# Sequence changes in a minibinder against a rhodanese-like protein

The target was a rhodanese-like domain-containing protein from Myxococcota.

Target sequence: MRSSSPRVPRRAFVAGALSVALAACKKGDDTATEASIGPLLAPSALAARVDDIKGGKVAVLYVGPDALFGRGHVPGARNVGAVDSEGGRRALSEELAAIPAETDIVLYCGCCPVRSCPNIRPASAALRKLGRANAHVLDLPTRFSTDWSDKGYPVERS

Starting binder sequence: SERRRRLYRRLFRLLREAARRGDDGMIDALEDALFEYQDDGGDDADFHRFLRRVDRIERRRRAA

Here is the predicted structure of the unmutated complex.
Amino acid sequence: MRSSSPRVPRRAFVAGALSVALAACKKGDDTATEASIGPLLAPSALAARVDDIKGGKVAVLYVGPDALFGRGHVPGARNVGAVDSEGGRRALSEELAAIPAETDIVLYCGCCPVRSCPNIRPASAALRKLGRANAHVLDLPTRFSTDWSDKGYPVERS
Amino acid sequence: SERRRRLYRRLFRLLREAARRGDDGMIDALEDALFEYQDDGGDDADFHRFLRRVDRIERRRRAA
């Protein structure tokens, strides 16, 4: 009954995954960084789904500085705070308990280039441990204002 | 870099404390300093200037 699937060579998966990670072509300390934050989502792609955020099909989790959240954020984003402590990881777990397993998760920081935010990697790791390994990270190369607000995408303030 | 991430963690702490006090002036100053750093490229050449500006903002808050 299950005889055809076991033939898939494990060496091919490992080789393919390693090649992709090594082929990033980025120099310095960012190659491991990109692998650790998970798949990226373009701002235009998330902006096209704002109705899905409001309707609950997409959950956007903000892990940037609390003080900047109210000054502008993705519509419907949830301010979950830093995830680099036990308390922060517990708070994320509590937020996820209210989010259906089938809901798409998008994580973002907003303060800074996505790869420079100190909160993204801990939050991504926590999401993987909590069963949300397919969550995306919003790719803000500079910051929220430059890569979202100034592009004319919808902004919520609180 | 680890040095840059440490500065961002410090910035997050300063922003959190300013928000708890309702100190919008300090939040504005920190945000302006951050945006200037990022608009200048956000690299190591600008890092020490950014750090000094953050230090100055923090000192002024304590004096007030």

All structures and binding outcomes described here were computed, and none was measured.

## Y8W + R9H + Q38N

In the binder's first helix, Tyr8 lay against target Cys111, Cys112, Ser116 and Pro118, and Arg9 against Pro118. In the second, Gln38 hydrogen-bonded to target Arg143 and the Cys111 backbone. The predicted outcome of changing all three was a large decline in binding. The binder shifted, Trp8 kept only Cys112 and Pro118, and His9 and Asn38 held no stable contacts. The shorter asparagine probably could not reach glutamine's partners.

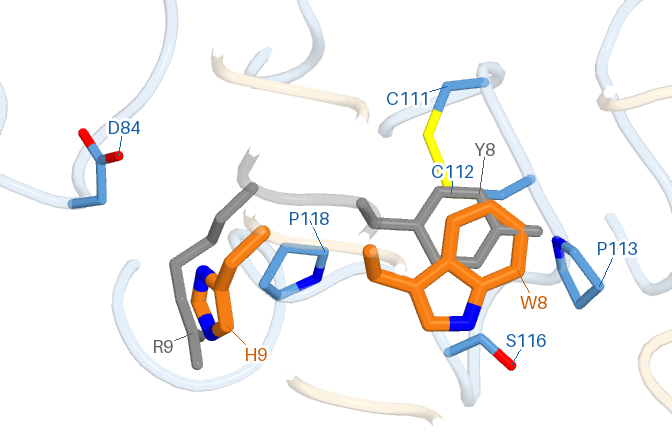
Y8W and R9H near target Cys112, Ser116 and Pro118, with old side chains gray, new ones orange and target residues blue. Dashes in these pictures mark polar contacts in a single prediction; only those that persist from model to model count as bonds in the text.

## D28V + E31Q + L34Y

In the binder's second helix, Asp28 and Glu31 formed salt bridges with target Arg71, while Leu34 grazed target Cys111. The mutant showed greatly reduced predicted binding and could not be placed reliably. Removing both negative charges beside Arg71 was a plausible cause, although the bulky tyrosine may have contributed.

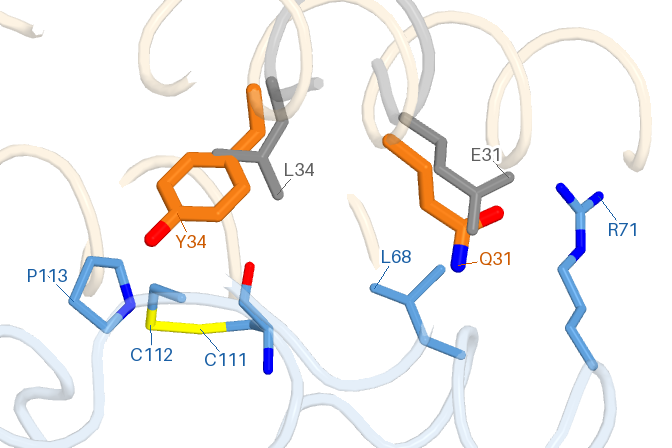
E31Q and L34Y, overlaid on the parent's pose, near target Arg71 and Cys111.

## R9E + F12M

Binder Arg9 touched target Pro118, and Phe12 nestled among target Pro65, Cys109, Cys111, Cys117, Pro118 and Asn119. Given these changes, the mutant was expected to bind far less well than the parent sequence. Met12 retained only Pro65, and Glu9 sat near the like-charged target Asp84. The binder shifted, gaining salt bridges elsewhere but losing Gln38's bond to Cys111. A flexible methionine may have filled the site less well than a ring.

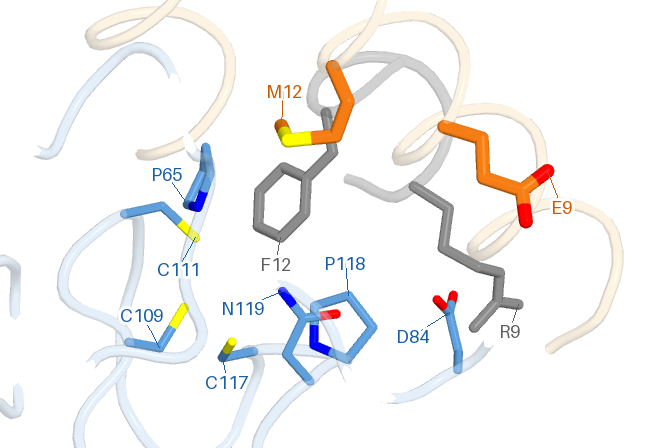
R9E and F12M near target Pro65, Asp84, Cys111 and Pro118.

## Y8M + F12S + D24G

Binder Tyr8 and Phe12 both contacted target Cys111 and Pro118, whereas Asp24 only brushed target Arg71. This mutant fell far below the parent sequence in modelled binding, with no dependable bound structure. Losing both rings probably stripped away much of the first helix's packing, and glycine may also have loosened the second helix.

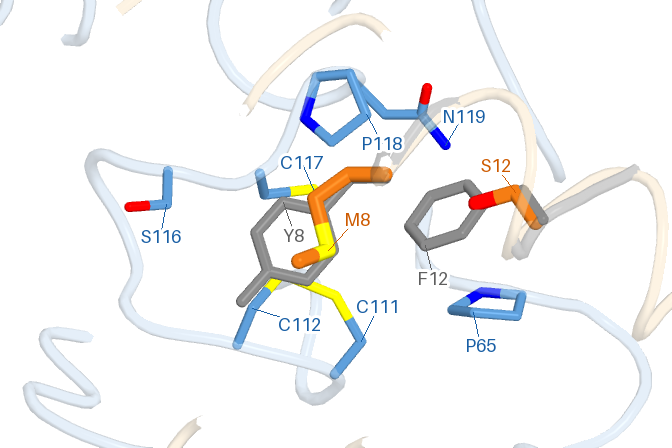
Y8M and F12S, overlaid on the parent's pose, near target Pro65, Cys111 and Pro118.

## R5A + I27V + D28N

Binder Arg5 lay near the like-charged target Arg121, Ile27 rested on target Ala67 and Arg71, and Asp28 paired with Arg71. The prediction flagged a large affinity loss, and the binding position was uncertain. Any relief of repulsion may have been outweighed by smaller side chains and the missing charge at position 28.

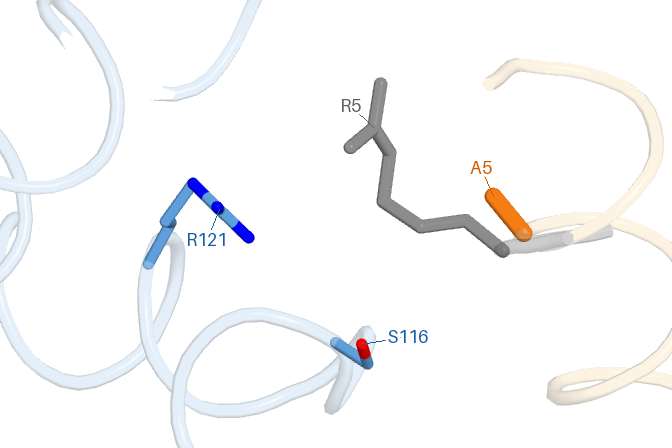
R5A, overlaid on the parent's pose, near target Ser116 and Arg121.

## S1P + L15Q + D39L

The binder's terminal Ser1 skimmed target Asp29, Leu15 covered target Pro65, Ala67 and Leu68, and Asp39 formed a salt bridge with target Arg143. These changes brought a steep decline in predicted binding, and no reliable arrangement emerged. Polar glutamine likely suited that nonpolar patch poorly, as did leucine the charged arginine.

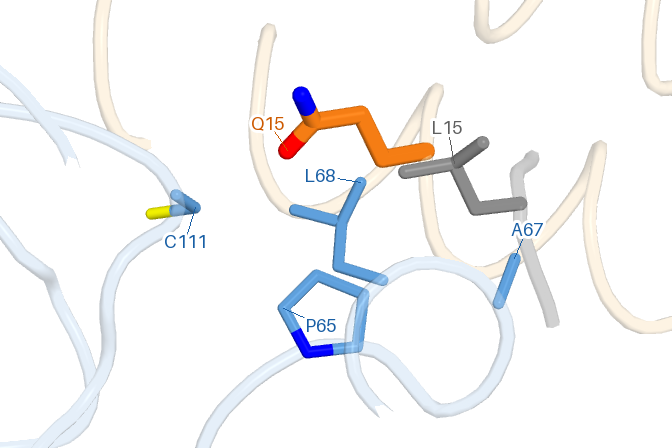
L15Q near target Pro65, Ala67 and Leu68.

## E2R + F12H

Binder Glu2 had no lasting contact, while Phe12 occupied the site around target Pro65, Cys111 and Pro118. The mutant showed improved predicted binding and became the parent sequence. His12 kept those contacts but lost Cys109, Cys117 and Asn119, and Arg2 also stayed clear of the target. The contacts did not explain the gain, which could not be assigned to either change.

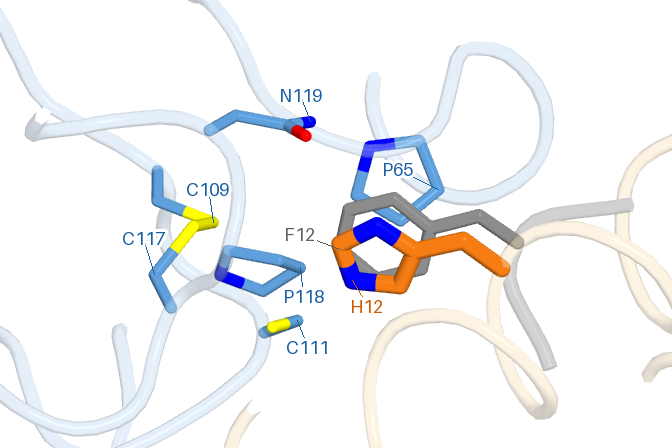
F12H near target Pro65, Cys111, Pro118 and Asn119.

## A19Q + L34K + F35N

Binder Ala19 and Leu34 made marginal contact with target Ala67 and Cys111, respectively, and Phe35 leaned on target Arg143. With these changes, the mutant was expected to surpass the parent sequence, and it was carried forward.

Gln19 hydrogen-bonded to target Asp66 and lay against Ala67. Lys34 bonded to the Cys111 backbone despite the nearby positive charge of Arg143, and Asn35 bonded to Arg143 through both side chain and backbone. Polar residues apparently satisfied groups that the nonpolar side chains could not, although their separate contributions were unresolved.

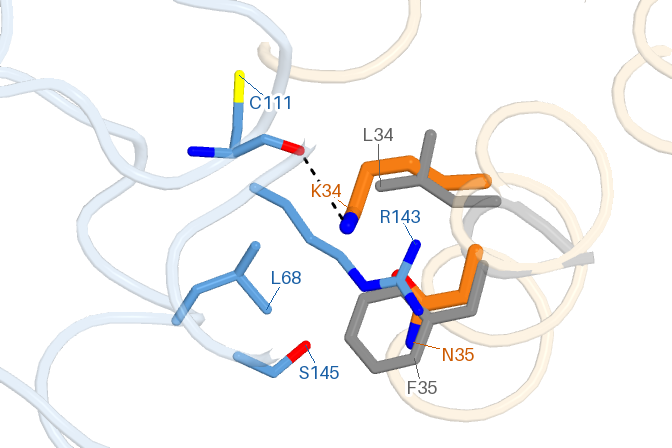
L34K and F35N near target Cys111 and Arg143.

## M26I + D43T

Neither Met26, in the binder's second helix, nor Asp43, in the following loop, made steady contact with the target. The mutant bound far worse than the parent sequence in the prediction and had no trustworthy placement. Contacts offered no explanation, but an effect on the binder's own fold was possible.

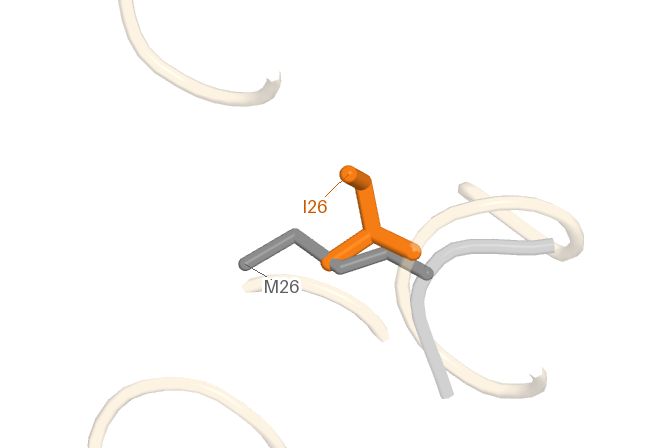
M26I, overlaid on the parent's pose, with no target residue close enough to be drawn.

## H12Y + E31Q + N35S

Binder His12 contacted target Pro65, Cys111 and Pro118. Glu31 touched target Leu68 and paired with Arg71, and Asn35 hydrogen-bonded to target Arg143. A large affinity loss was predicted, with the complex poorly defined. Tyrosine may have crowded the site, glutamine could not form a salt bridge, and serine may have been too short to replace asparagine.

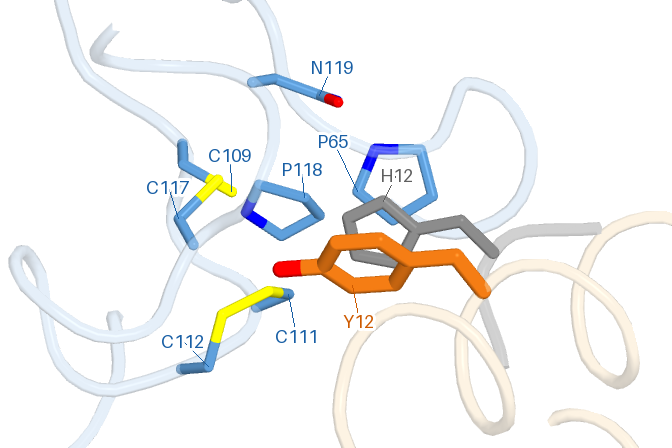
H12Y, overlaid on the parent's pose, near target Pro65, Cys111 and Pro118.

## Y8A + H12M + D39Y

Binder Tyr8 lay on target Cys112, Ser116 and Pro118, His12 shared the Pro118 contact, and Asp39 paired with target Arg143. The computed outcome was a sharp decline in binding, without a settled position on the target. As with Y8M + F12S + D24G, the removal of both rings was a likely contributor.

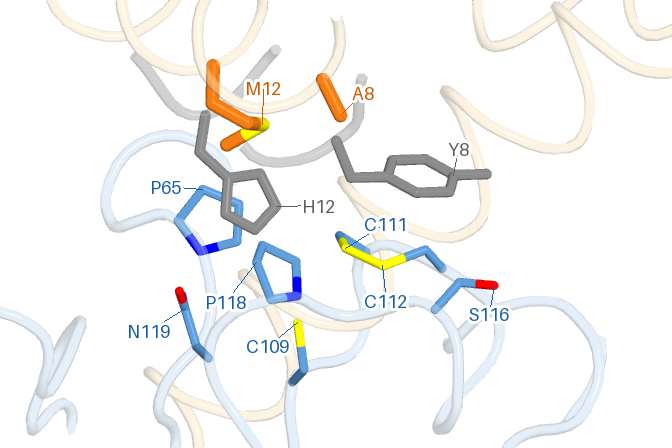
Y8A and H12M, overlaid on the parent's pose, near target Cys111, Cys112 and Pro118.

## R4E + R5I + R61L

Binder Arg4 grazed target Ser116, and Arg5 touched Ser116, Cys117 and Pro118 close to target Arg121. Arg61, in the third helix, had no stable contact. The mutant showed stronger predicted binding and replaced the parent sequence.

Glu4 hydrogen-bonded to Ser116, Ile5 lay against Ser116 and Pro118, and Leu61 remained off the interface. Binder Tyr8 also gained contact with target Pro113, and His12 a hydrogen bond to target Asn119. Reduced positive charge near Arg121, with packing preserved, plausibly let the first helix seat better.

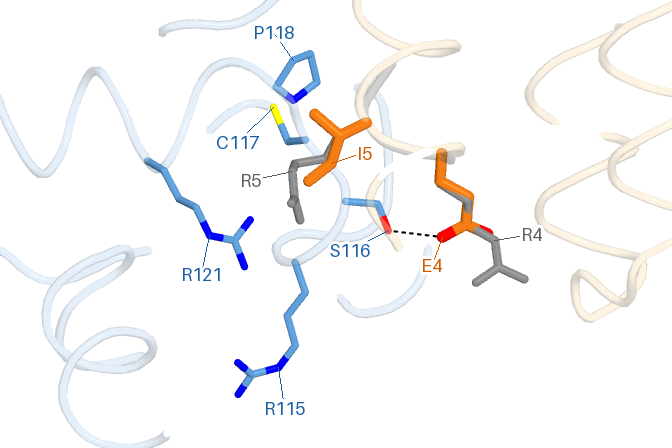
R4E and R5I near target Ser116, Pro118 and Arg121.

## E31D + D39S

Binder Glu31 and Asp39 formed salt bridges with target Arg71 and Arg143, respectively. Given these changes, the mutant was expected to roughly equal the parent sequence, which was retained. Asp31 preserved the Arg71 bridge and touched target Leu68, whereas Ser39 scarcely reached Arg143. Either acid apparently served at position 31, and the bridge from position 39 seemed dispensable in this setting.

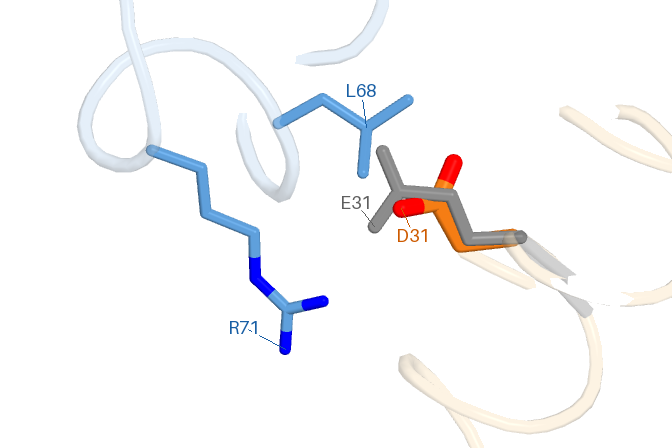
E31D near target Leu68 and Arg71.

## I27L + N35D + D43T

Binder Ile27 rested on target Arg71, Asn35 hydrogen-bonded to target Arg143, and Asp43 lay outside the interface. This mutant about matched the parent sequence in modelled binding and was not adopted. Leu27 only brushed target Ala67 and Arg71, while Asp35 kept the backbone bond and formed a salt bridge with Arg143, a seemingly even trade. Thr43 made no steady contact, and its tolerance here pointed to M26I as the likelier cause of the M26I + D43T decline.

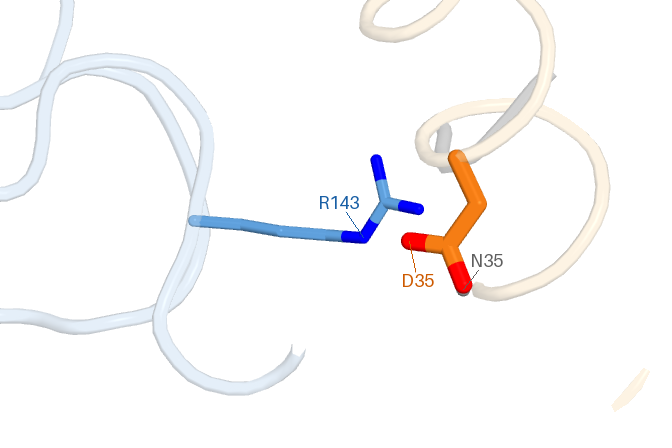
N35D beside target Arg143.

## H12W + I27N + N35W

Binder His12 sat among target Pro65, Cys111 and Pro118 and bonded to Asn119. Ile27 touched target Arg71, and Asn35 bonded to target Arg143. The prediction indicated a large affinity loss and gave no reliable complex. The tryptophans may have been too bulky to fit where compact polar residues had bonded, and Asn27 gave up nonpolar surface.

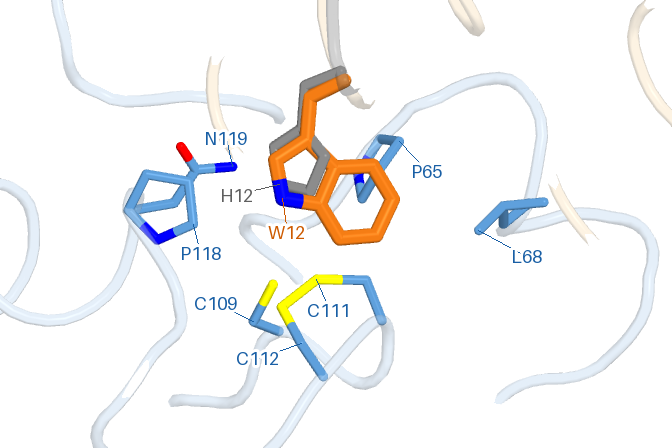
H12W, overlaid on the parent's pose, near target Pro65, Cys111 and Asn119.

## R9Q + Q19N

Binder Arg9 lay against target Pro118, and Gln19 touched target Ala67 and hydrogen-bonded to Asp66. The predicted outcome was essentially no change in binding, so the parent sequence stayed. Gln9 maintained the Pro118 contact, while the shorter Asn19 kept only Ala67. Neither the charge at position 9 nor the Asp66 bond appeared essential.

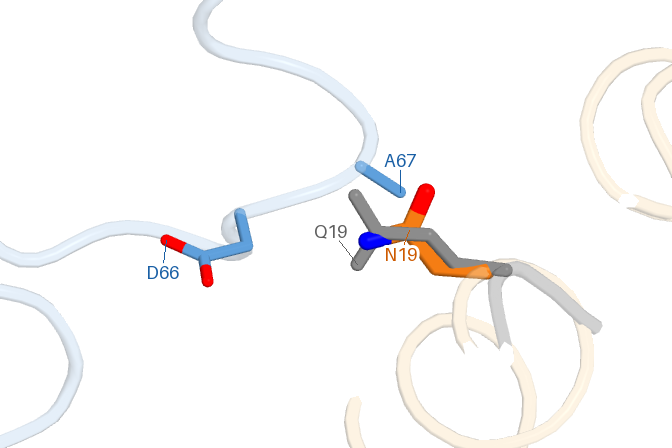
Q19N near target Asp66 and Ala67.

## E31K + K34W

Binder Glu31 paired with target Arg71, and Lys34 hydrogen-bonded to the target Cys111 backbone. The mutant showed much weaker predicted binding, and its placement was unresolved. Lys31 probably turned attraction to Arg71 into repulsion, and the rigid Trp34 was unlikely to reproduce lysine's bond.

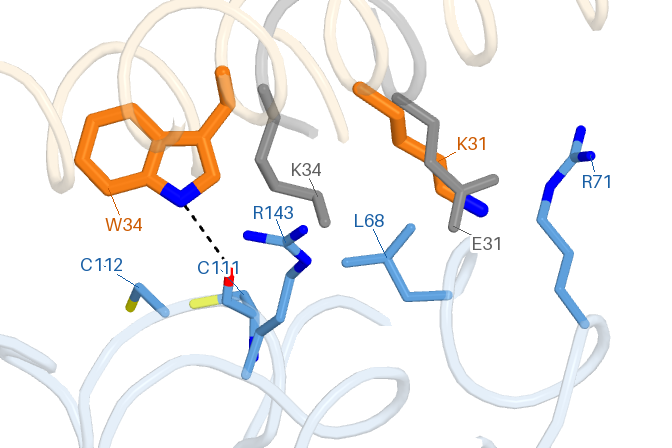
E31K and K34W near target Arg71, Cys111 and Arg143.

## Final design and preferences of the target

The best design carried E2R + R4E + R5I + F12H + A19Q + L34K + F35N + R61L. It was predicted to bind far better than the starting sequence, with a confidently modelled interface.

Final binder sequence: SRREIRLYRRLHRLLREAQRRGDDGMIDALEDAKNEYQDDGGDDADFHRFLRRVDRIERRLRAA

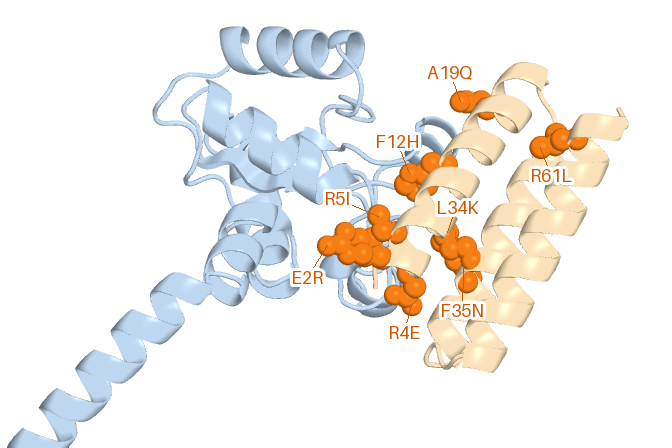
The final complex, with the target pale blue, the binder pale orange and side chains that differ from the start as orange spheres.

Because changes were always combined, preferences at single positions remained inferences. On the binder's first helix, the predictions favored Tyr8 and a compact ring, best seen with histidine, at position 12, against the target surface around Cys111, Cys112 and Pro118. They also favored nonpolar Leu15 over target Pro65 and Leu68, and Glu4 and Ile5 in place of arginines beside target Ser116.

On the second helix, they favored acids at positions 28 and 31 and isoleucine or leucine at 27, all facing target Arg71. The target's Cys111 backbone and Arg143 were best met by hydrogen-bonding side chains: Lys34, asparagine or aspartate at 35, and Gln38. Positions 9, 19 and 39 tolerated glutamine, asparagine and serine, respectively.

The predictions disfavored mutants that replaced Tyr8, lost an acid facing Arg71, shortened Gln38 or altered Met26. The same held for mutants with methionine, serine, tyrosine or tryptophan at position 12, or with a new large nonpolar or aromatic side chain at 34, 35 or 39.